# Nanobody mutations at the interface with UPF0311 protein D2V17_16940

An arginine on a strand of the target, UPF0311 protein D2V17_16940 from Pseudomonadota, meets the starting nanobody through packing, hydrogen bonding and a salt bridge at once. All structures and binding effects here are computed, and only experiments could confirm them.

Target sequence: MGISKLAATPSLEHAFSVRLRFPEGPRTRFQPAFSQFTRGFVSVAGGDVYGPQLNGIVVPNSGGDWPMMWASGLIDFEAHYMLETDDGTPIYVHNRGIAYSSPETLRKIEAGEPVAPEDTYLRITPRFEVPAGKHAWLGRTIFVGTAERQGNETQFEYYAVR

Starting nanobody: QWQLVESGGGLVQAGGSLRLSCTASGFTVPIDGMGWYRQTAGNEREWVAFISNSGRTNYADSVKGRFTISRDNAKNTVYLQMNSLKPEDTAVYYCAAEVPIPGSPSWDTEYWGQGTPVTVSS

That arginine, target Arg149, faces the binder's CDR3 loop, as do target Arg27, Arg29, Asp65 and several hydrophobic residues. CDR2 covers the target's Glu24–Pro26 loop, while CDR1, framework Trp2 and the end of CDR3 meet its Ile109–Pro114 stretch. Numbering is sequential along each chain. Each mutant is compared with the baseline, the best design so far, and its mutations carry forward only where stated.

## CDR3 and the adjoining CDR1 loop

Leucine in place of binder Ile101, in CDR3, is predicted to be beneficial. Isoleucine only grazes target Ile109 and Arg149, whereas leucine rests against the helix residue Ile109. Binder Pro102 also gains contact there, although binder Thr109 loses it and Trp107 leaves target Thr28. Moving the side-chain branch outward probably improves the hydrophobic fit. This mutant becomes the baseline.

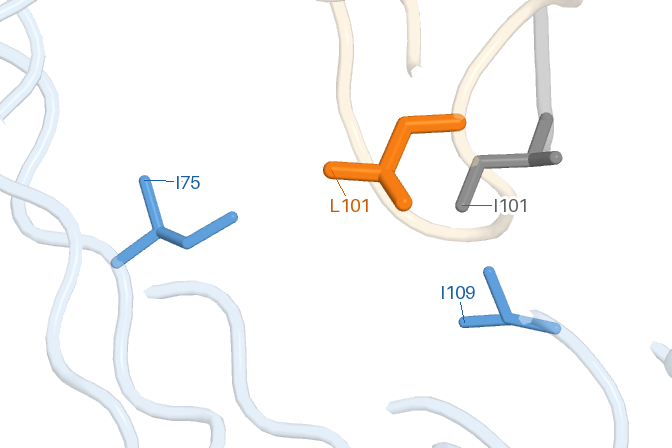
Leucine (orange) in place of binder Ile101 (gray), with target Ile75 and Ile109 (blue). The close-ups each come from a single predicted structure, whose polar contacts are dashed; the discussion ignores those that don't recur across predictions.

Isoleucine in place of binder Leu101, with arginine in place of Glu110 in CDR3, is computed to be unfavorable. The reversion gives up the packing against target Ile109. The arginine hydrogen-bonds to the backbone of target Arg27 but brings positive charge close to target Arg29. Repulsion may add to the cost, though the reversion alone could explain it.

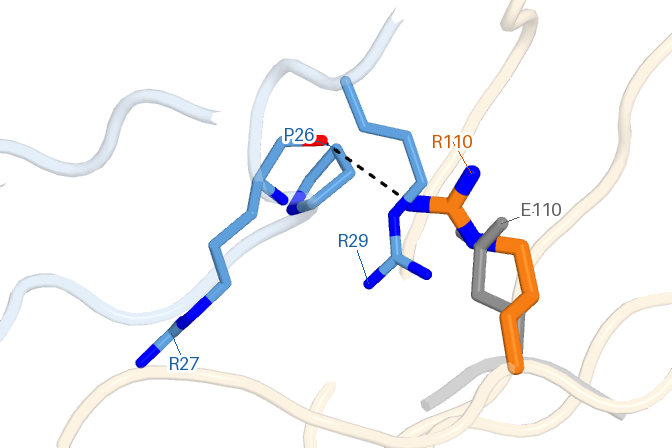
Arginine in place of binder Glu110, with target Pro26, Arg27 and Arg29.

Together, tyrosine in place of binder Glu110 and glycine in place of Tyr111 are predicted to be strongly deleterious. The new tyrosine still lies against target Arg29, but glycine cannot supply the old hydrogen bond to the backbone of target Ile109. Binder Trp2 and Thr28 also lose hydrogen bonds to nearby target backbone, suggesting that this whole edge loosens.

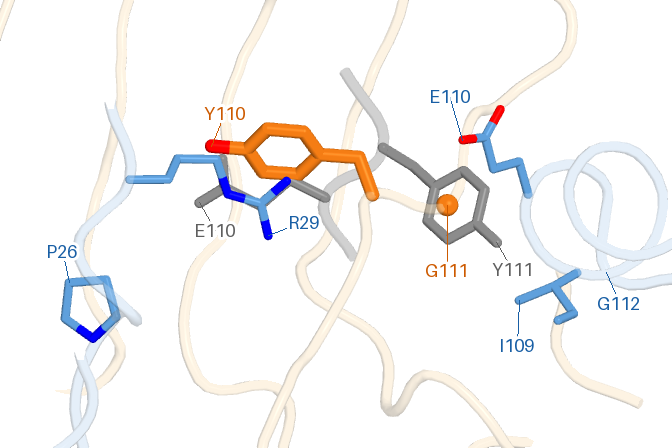
Tyrosine and glycine in place of binder Glu110 and Tyr111, with target Arg29, Ile109 and Glu110.

A CDR3 mutant with glutamine in place of Pro105 and isoleucine in place of Thr109 is predicted to be neutral. Glutamine keeps proline's contacts with target Phe77, Leu122, Thr154 and Phe156, and adds hydrogen bonds to target Asp65 and Asn95. Binder position 109 remains peripheral. Losses elsewhere, including binder Asp108's backbone hydrogen bond to target Arg29, may offset the new bonds.

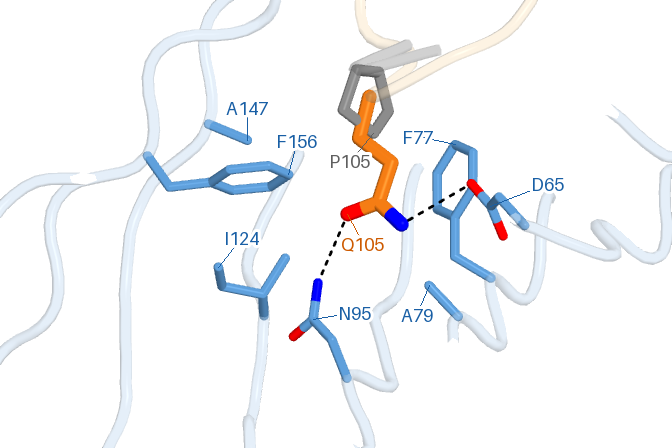
Glutamine in place of binder Pro105, with target Asp65, Phe77, Asn95 and Phe156.

Tryptophan in place of binder Ser106, in CDR3, plus aspartate in place of Glu110 is computed to be highly unfavorable. Like serine, tryptophan touches target Phe22 and hydrogen-bonds to Asp65, and it also reaches target Leu20, Val42, Ala79 and Phe156. The new aspartate forms a salt bridge with target Arg29. However, binder Asp108 loses its packing and salt bridge with target Arg27, so the bulky ring may displace the loop.

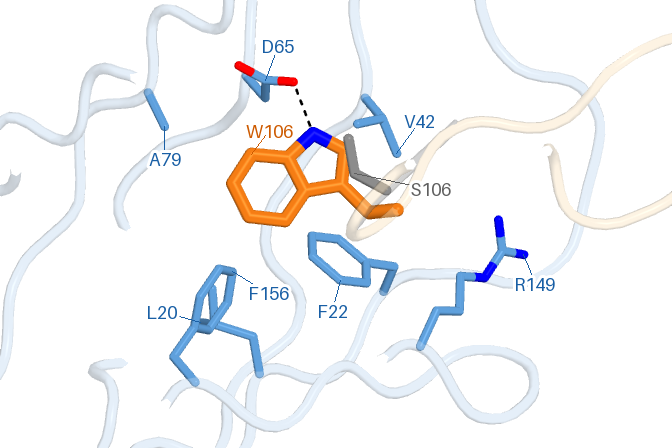
Tryptophan in place of binder Ser106, with target Leu20, Phe22, Asp65 and Phe156.

Paired instead with histidine in place of Asp32 in CDR1, tryptophan in place of binder Ser106 is predicted to be deleterious. Histidine forfeits the salt bridge to target Arg149, and tryptophan here makes no hydrogen bond to target Asp65. Binder Asp108 again parts from target Arg27. The recurrence suggests that position 106 suits a small residue, although neither mutant isolates it.

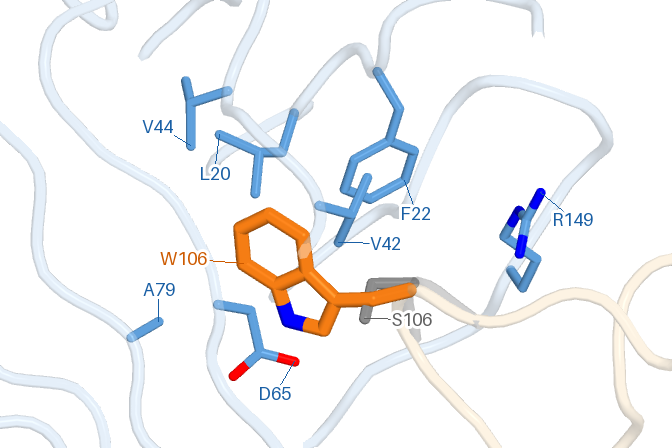
Tryptophan in place of binder Ser106, with target Phe22, Val42, Asp65 and Ala79.

On its own, glutamine in place of binder Glu110 is predicted to be neutral. It stays against target Arg29 and hydrogen-bonds to it, while binder Thr109 regains contact with target Ile109. An amide of similar length apparently serves as well as the acid.

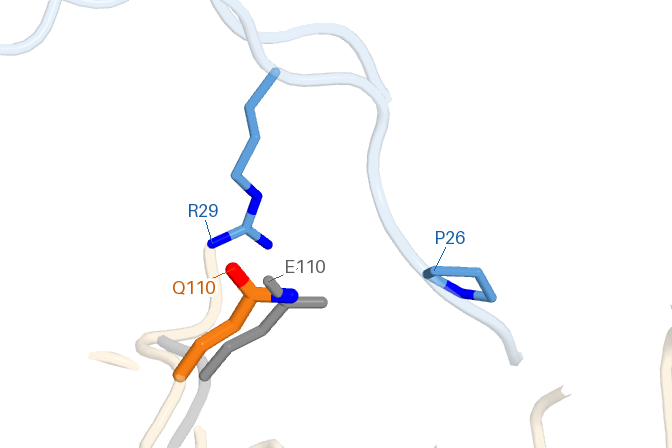
Glutamine in place of binder Glu110, with target Pro26 and Arg29.

In CDR1, serine in place of Thr28 is computed to make little difference. Both residues hydrogen-bond to the backbone of target Gly112 and touch Pro114, so threonine's extra methyl group seems dispensable.

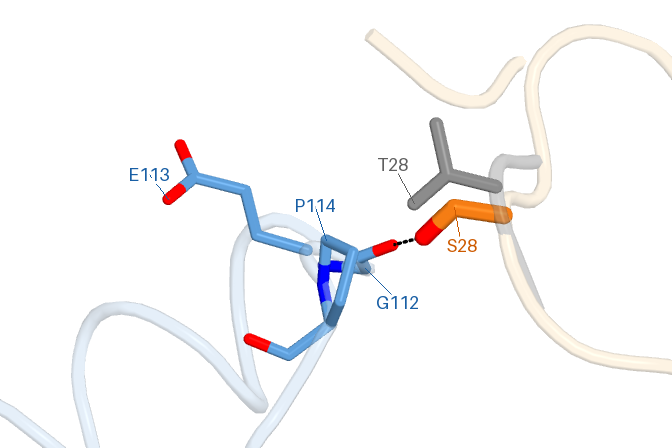
Serine in place of binder Thr28, with target Gly112, Glu113 and Pro114.

## CDR2, the center of CDR3 and the rim

Phenylalanine in place of both Asn58 in CDR2 and Trp107 in CDR3 is computed to be favorable. Asn58 has no stable contact, whereas Phe58 lies across target Glu24, Gly25 and Pro26, where glycine and proline offer a plausible seat for a flat ring. Binder Phe107 retains tryptophan's contacts with target Arg27, Arg29, Gly40, Phe41, Val42, Pro67 and Met69, and its backbone bond to target Arg149. The added CDR2 packing may explain the gain, but the mutations are not separated. Both enter the baseline.

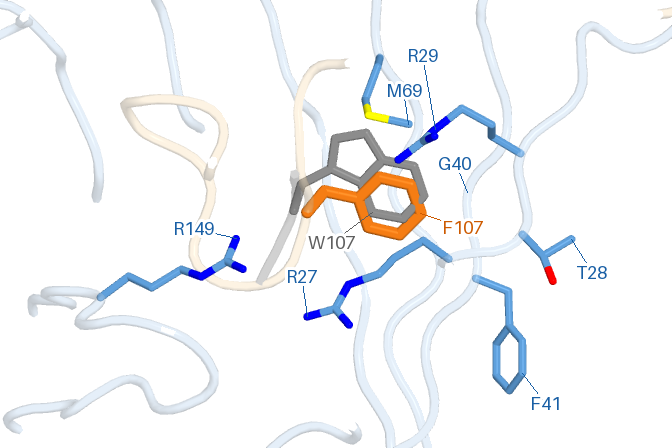
Phenylalanine in place of binder Trp107, with target Arg27, Arg29, Phe41 and Met69.

Tyrosine in place of Gly103, in CDR3, is predicted to be deleterious. Glycine hardly meets the target, while the ring reaches target Ile75, Ile109 and Thr120. Binder Leu101 and Pro102 lose their respective contacts with target Ile75 and Ile109, so tyrosine appears to compete with its neighbors for surface already covered.

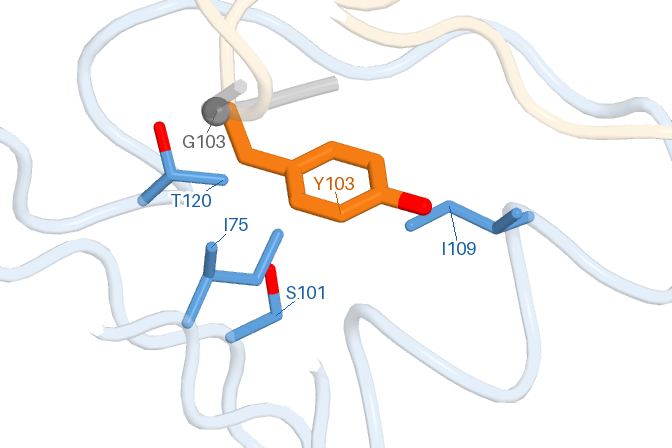
Tyrosine in place of binder Gly103, with target Ile75, Ile109 and Thr120.

The combination of arginine in place of Ser52 in CDR2 and phenylalanine in place of binder Tyr111 is computed to be unfavorable. Serine hydrogen-bonds to target Glu24; arginine bonds to its backbone but approaches the like-charged target Arg27. Phenylalanine stays against target Gly112 yet lacks the hydroxyl that bonds to the backbone of target Ile109. Binder Glu98 also loses its salt bridge with target Arg29. Either mutation could be responsible.

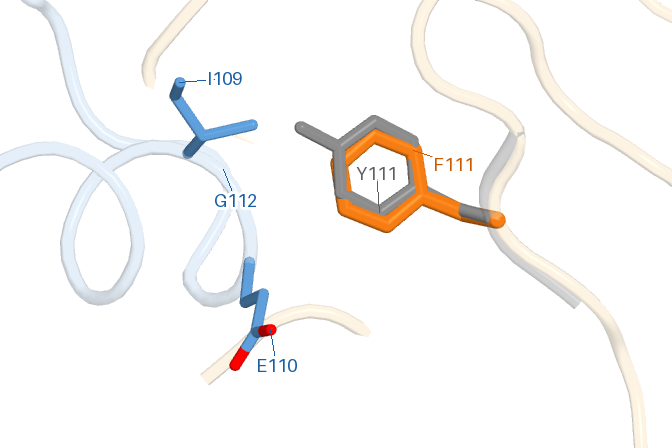
Phenylalanine in place of binder Tyr111, with target Ile109, Glu110 and Gly112.

With leucine in place of Thr28 and isoleucine in place of Val29, both in CDR1, the predicted effect is neutral. Both larger side chains reach target Glu113, and binder position 28 now bonds to target Gly112 through its own backbone. Isoleucine keeps valine's contacts with target Gly112 and Pro114. Extra hydrocarbon beside a charged residue seems to bring little.

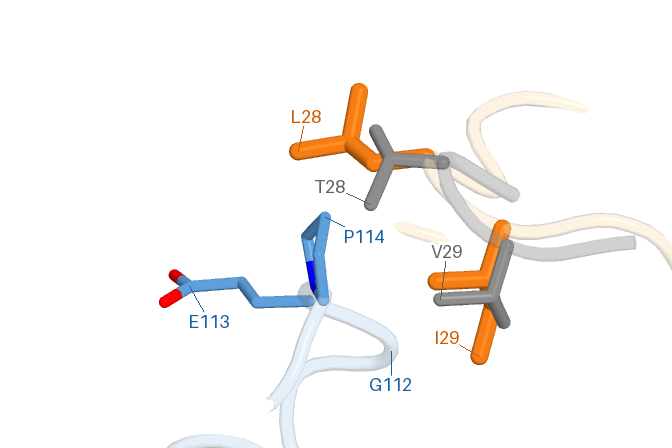
Leucine and isoleucine in place of binder Thr28 and Val29, with target Gly112, Glu113 and Pro114.

Lysine in place of binder Phe58, with tryptophan in place of Phe107, is predicted to be deleterious. Lysine trades the ring's coverage of target Glu24–Pro26 for a hydrogen bond to the Glu24 backbone. Tryptophan keeps most of phenylalanine's contacts but misses target Val42, and binder Leu101 leaves target Ile75. This supports the phenylalanine pair without showing which member matters more.

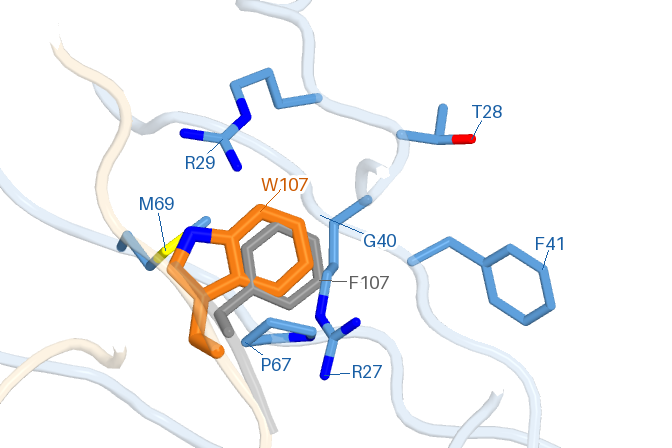
Tryptophan in place of binder Phe107, with target Arg27, Phe41, Pro67 and Met69.

## Charged partners of CDR1 and CDR2

Serine in place of binder Asp32 is predicted to be neutral. In this baseline the aspartate only brushes target Arg149, and serine makes no lasting contact, so there is probably little to lose.

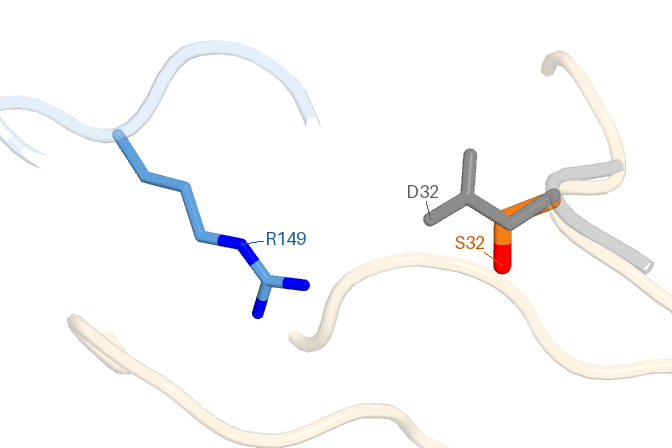
Serine in place of binder Asp32, with target Arg149.

Lysine in place of binder Thr28, with glutamine in place of binder Glu110, is predicted to be beneficial. Lysine preserves a hydrogen bond to target Gly112, now backbone to backbone, and both it and binder Val29 gain contact with target Glu113. Glutamine stays against target Arg29 without the salt bridge. The neutral Leu28 mutant makes similar contacts, so these alone do not explain the gain. Positive charge near Glu113 may help, but glutamine's neutral result comes from an earlier baseline and leaves the credit uncertain. Both mutations carry forward.

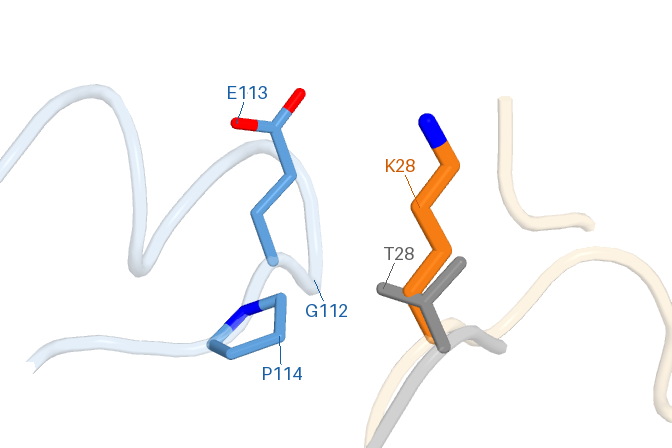
Lysine in place of binder Thr28, with target Gly112, Glu113 and Pro114.

In CDR2, arginine in place of Ser54 is computed to be neither favorable nor unfavorable. A hydrogen bond to target Glu24 gives way to a salt bridge and packing. The cost of desolvating and ordering a long side chain may cancel the attraction.

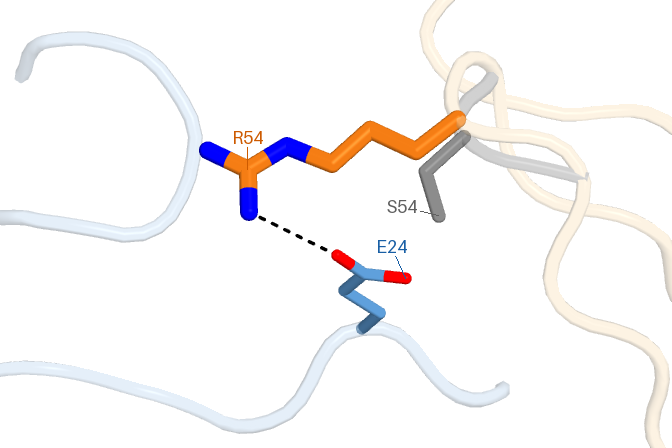
Arginine in place of binder Ser54, with target Glu24.

## CDR3 against the target's strands and loops

A mutant with lysine in place of binder Ser106 and glycine in place of Asp108 is predicted to be strongly deleterious. Lysine replaces serine's hydrogen bond to target Asp65 with a salt bridge and reaches target Val42. Glycine keeps the backbone bond to target Arg29 but loses the salt bridge with target Arg149. That loss, crowding by lysine and a more flexible loop could all contribute.

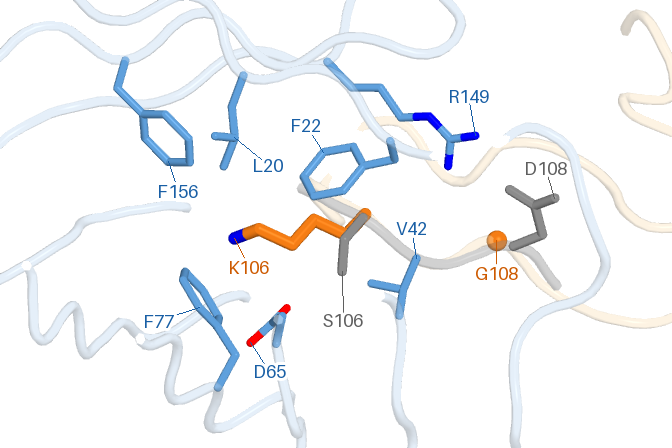
Lysine and glycine in place of binder Ser106 and Asp108, with target Phe22, Asp65 and Arg149.

Tryptophan in place of binder Pro102, alongside leucine in place of Phe107, is computed to be unfavorable. Tryptophan gives up proline's contact with target Ile109, hydrogen-bonds to the backbone of target Val115 and reaches Pro117 and Glu148. Leucine loses target Arg29, Phe41 and Val42, suggesting an underfilled site. Binder Leu101 also leaves target Ile109, perhaps because proline no longer shapes the loop.

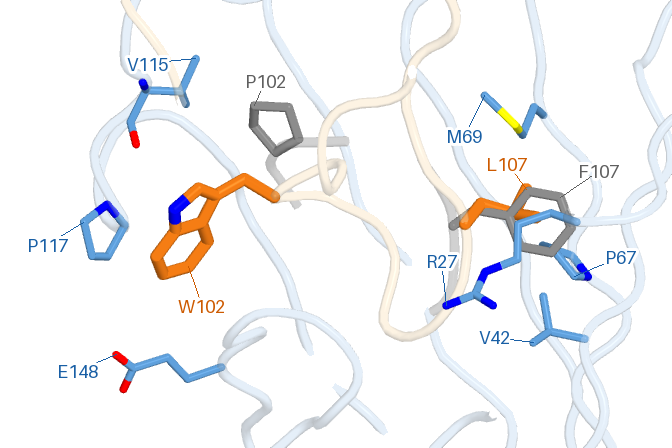
Tryptophan and leucine in place of binder Pro102 and Phe107, with target Arg27, Met69, Val115 and Pro117.

## The whole interface

The best design carries Lys28, Phe58, Leu101, Phe107 and Gln110, and is computed to be far more favorable than the start, with a confidently predicted interface.

Final nanobody: QWQLVESGGGLVQAGGSLRLSCTASGFKVPIDGMGWYRQTAGNEREWVAFISNSGRTFYADSVKGRFTISRDNAKNTVYLQMNSLKPEDTAVYYCAAEVPLPGSPSFDTQYWGQGTPVTVSS

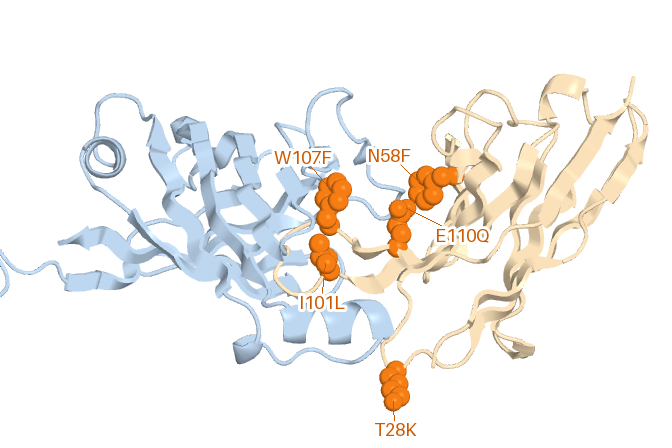
The final complex, with the target pale blue, the binder pale orange and the mutated side chains as orange spheres.

The predictions favor an interface centered on CDR3. Binder Leu101 and Pro102 give hydrophobic cover to target Ile109, with glycine at 103 leaving them room. They favor a small hydrogen-bonding residue at binder 106 for target Asp65, an aromatic ring at 107 against target Phe41 and Met69, and acids at binder 98 and 108 for target Arg29 and Arg149.

Around this center, the favored binder has phenylalanine at 58 over target Gly25 and Pro26, serine at 52 beside target Glu24, lysine at 28 near target Glu113, and tyrosine at 111 bonding to target backbone. Binder position 110 accepts glutamate or glutamine. Many of these preferences rest on paired mutations, and that for Glu98 on contacts alone.

The predictions disfavor mutants with bulk at binder 103 or 106, arginine close to target Arg27 or Arg29, or loss of the ring at 107, the acid at 108 or the hydroxyl at 111. Added contacts appear most useful where they cover free surface and leave these anchors in place.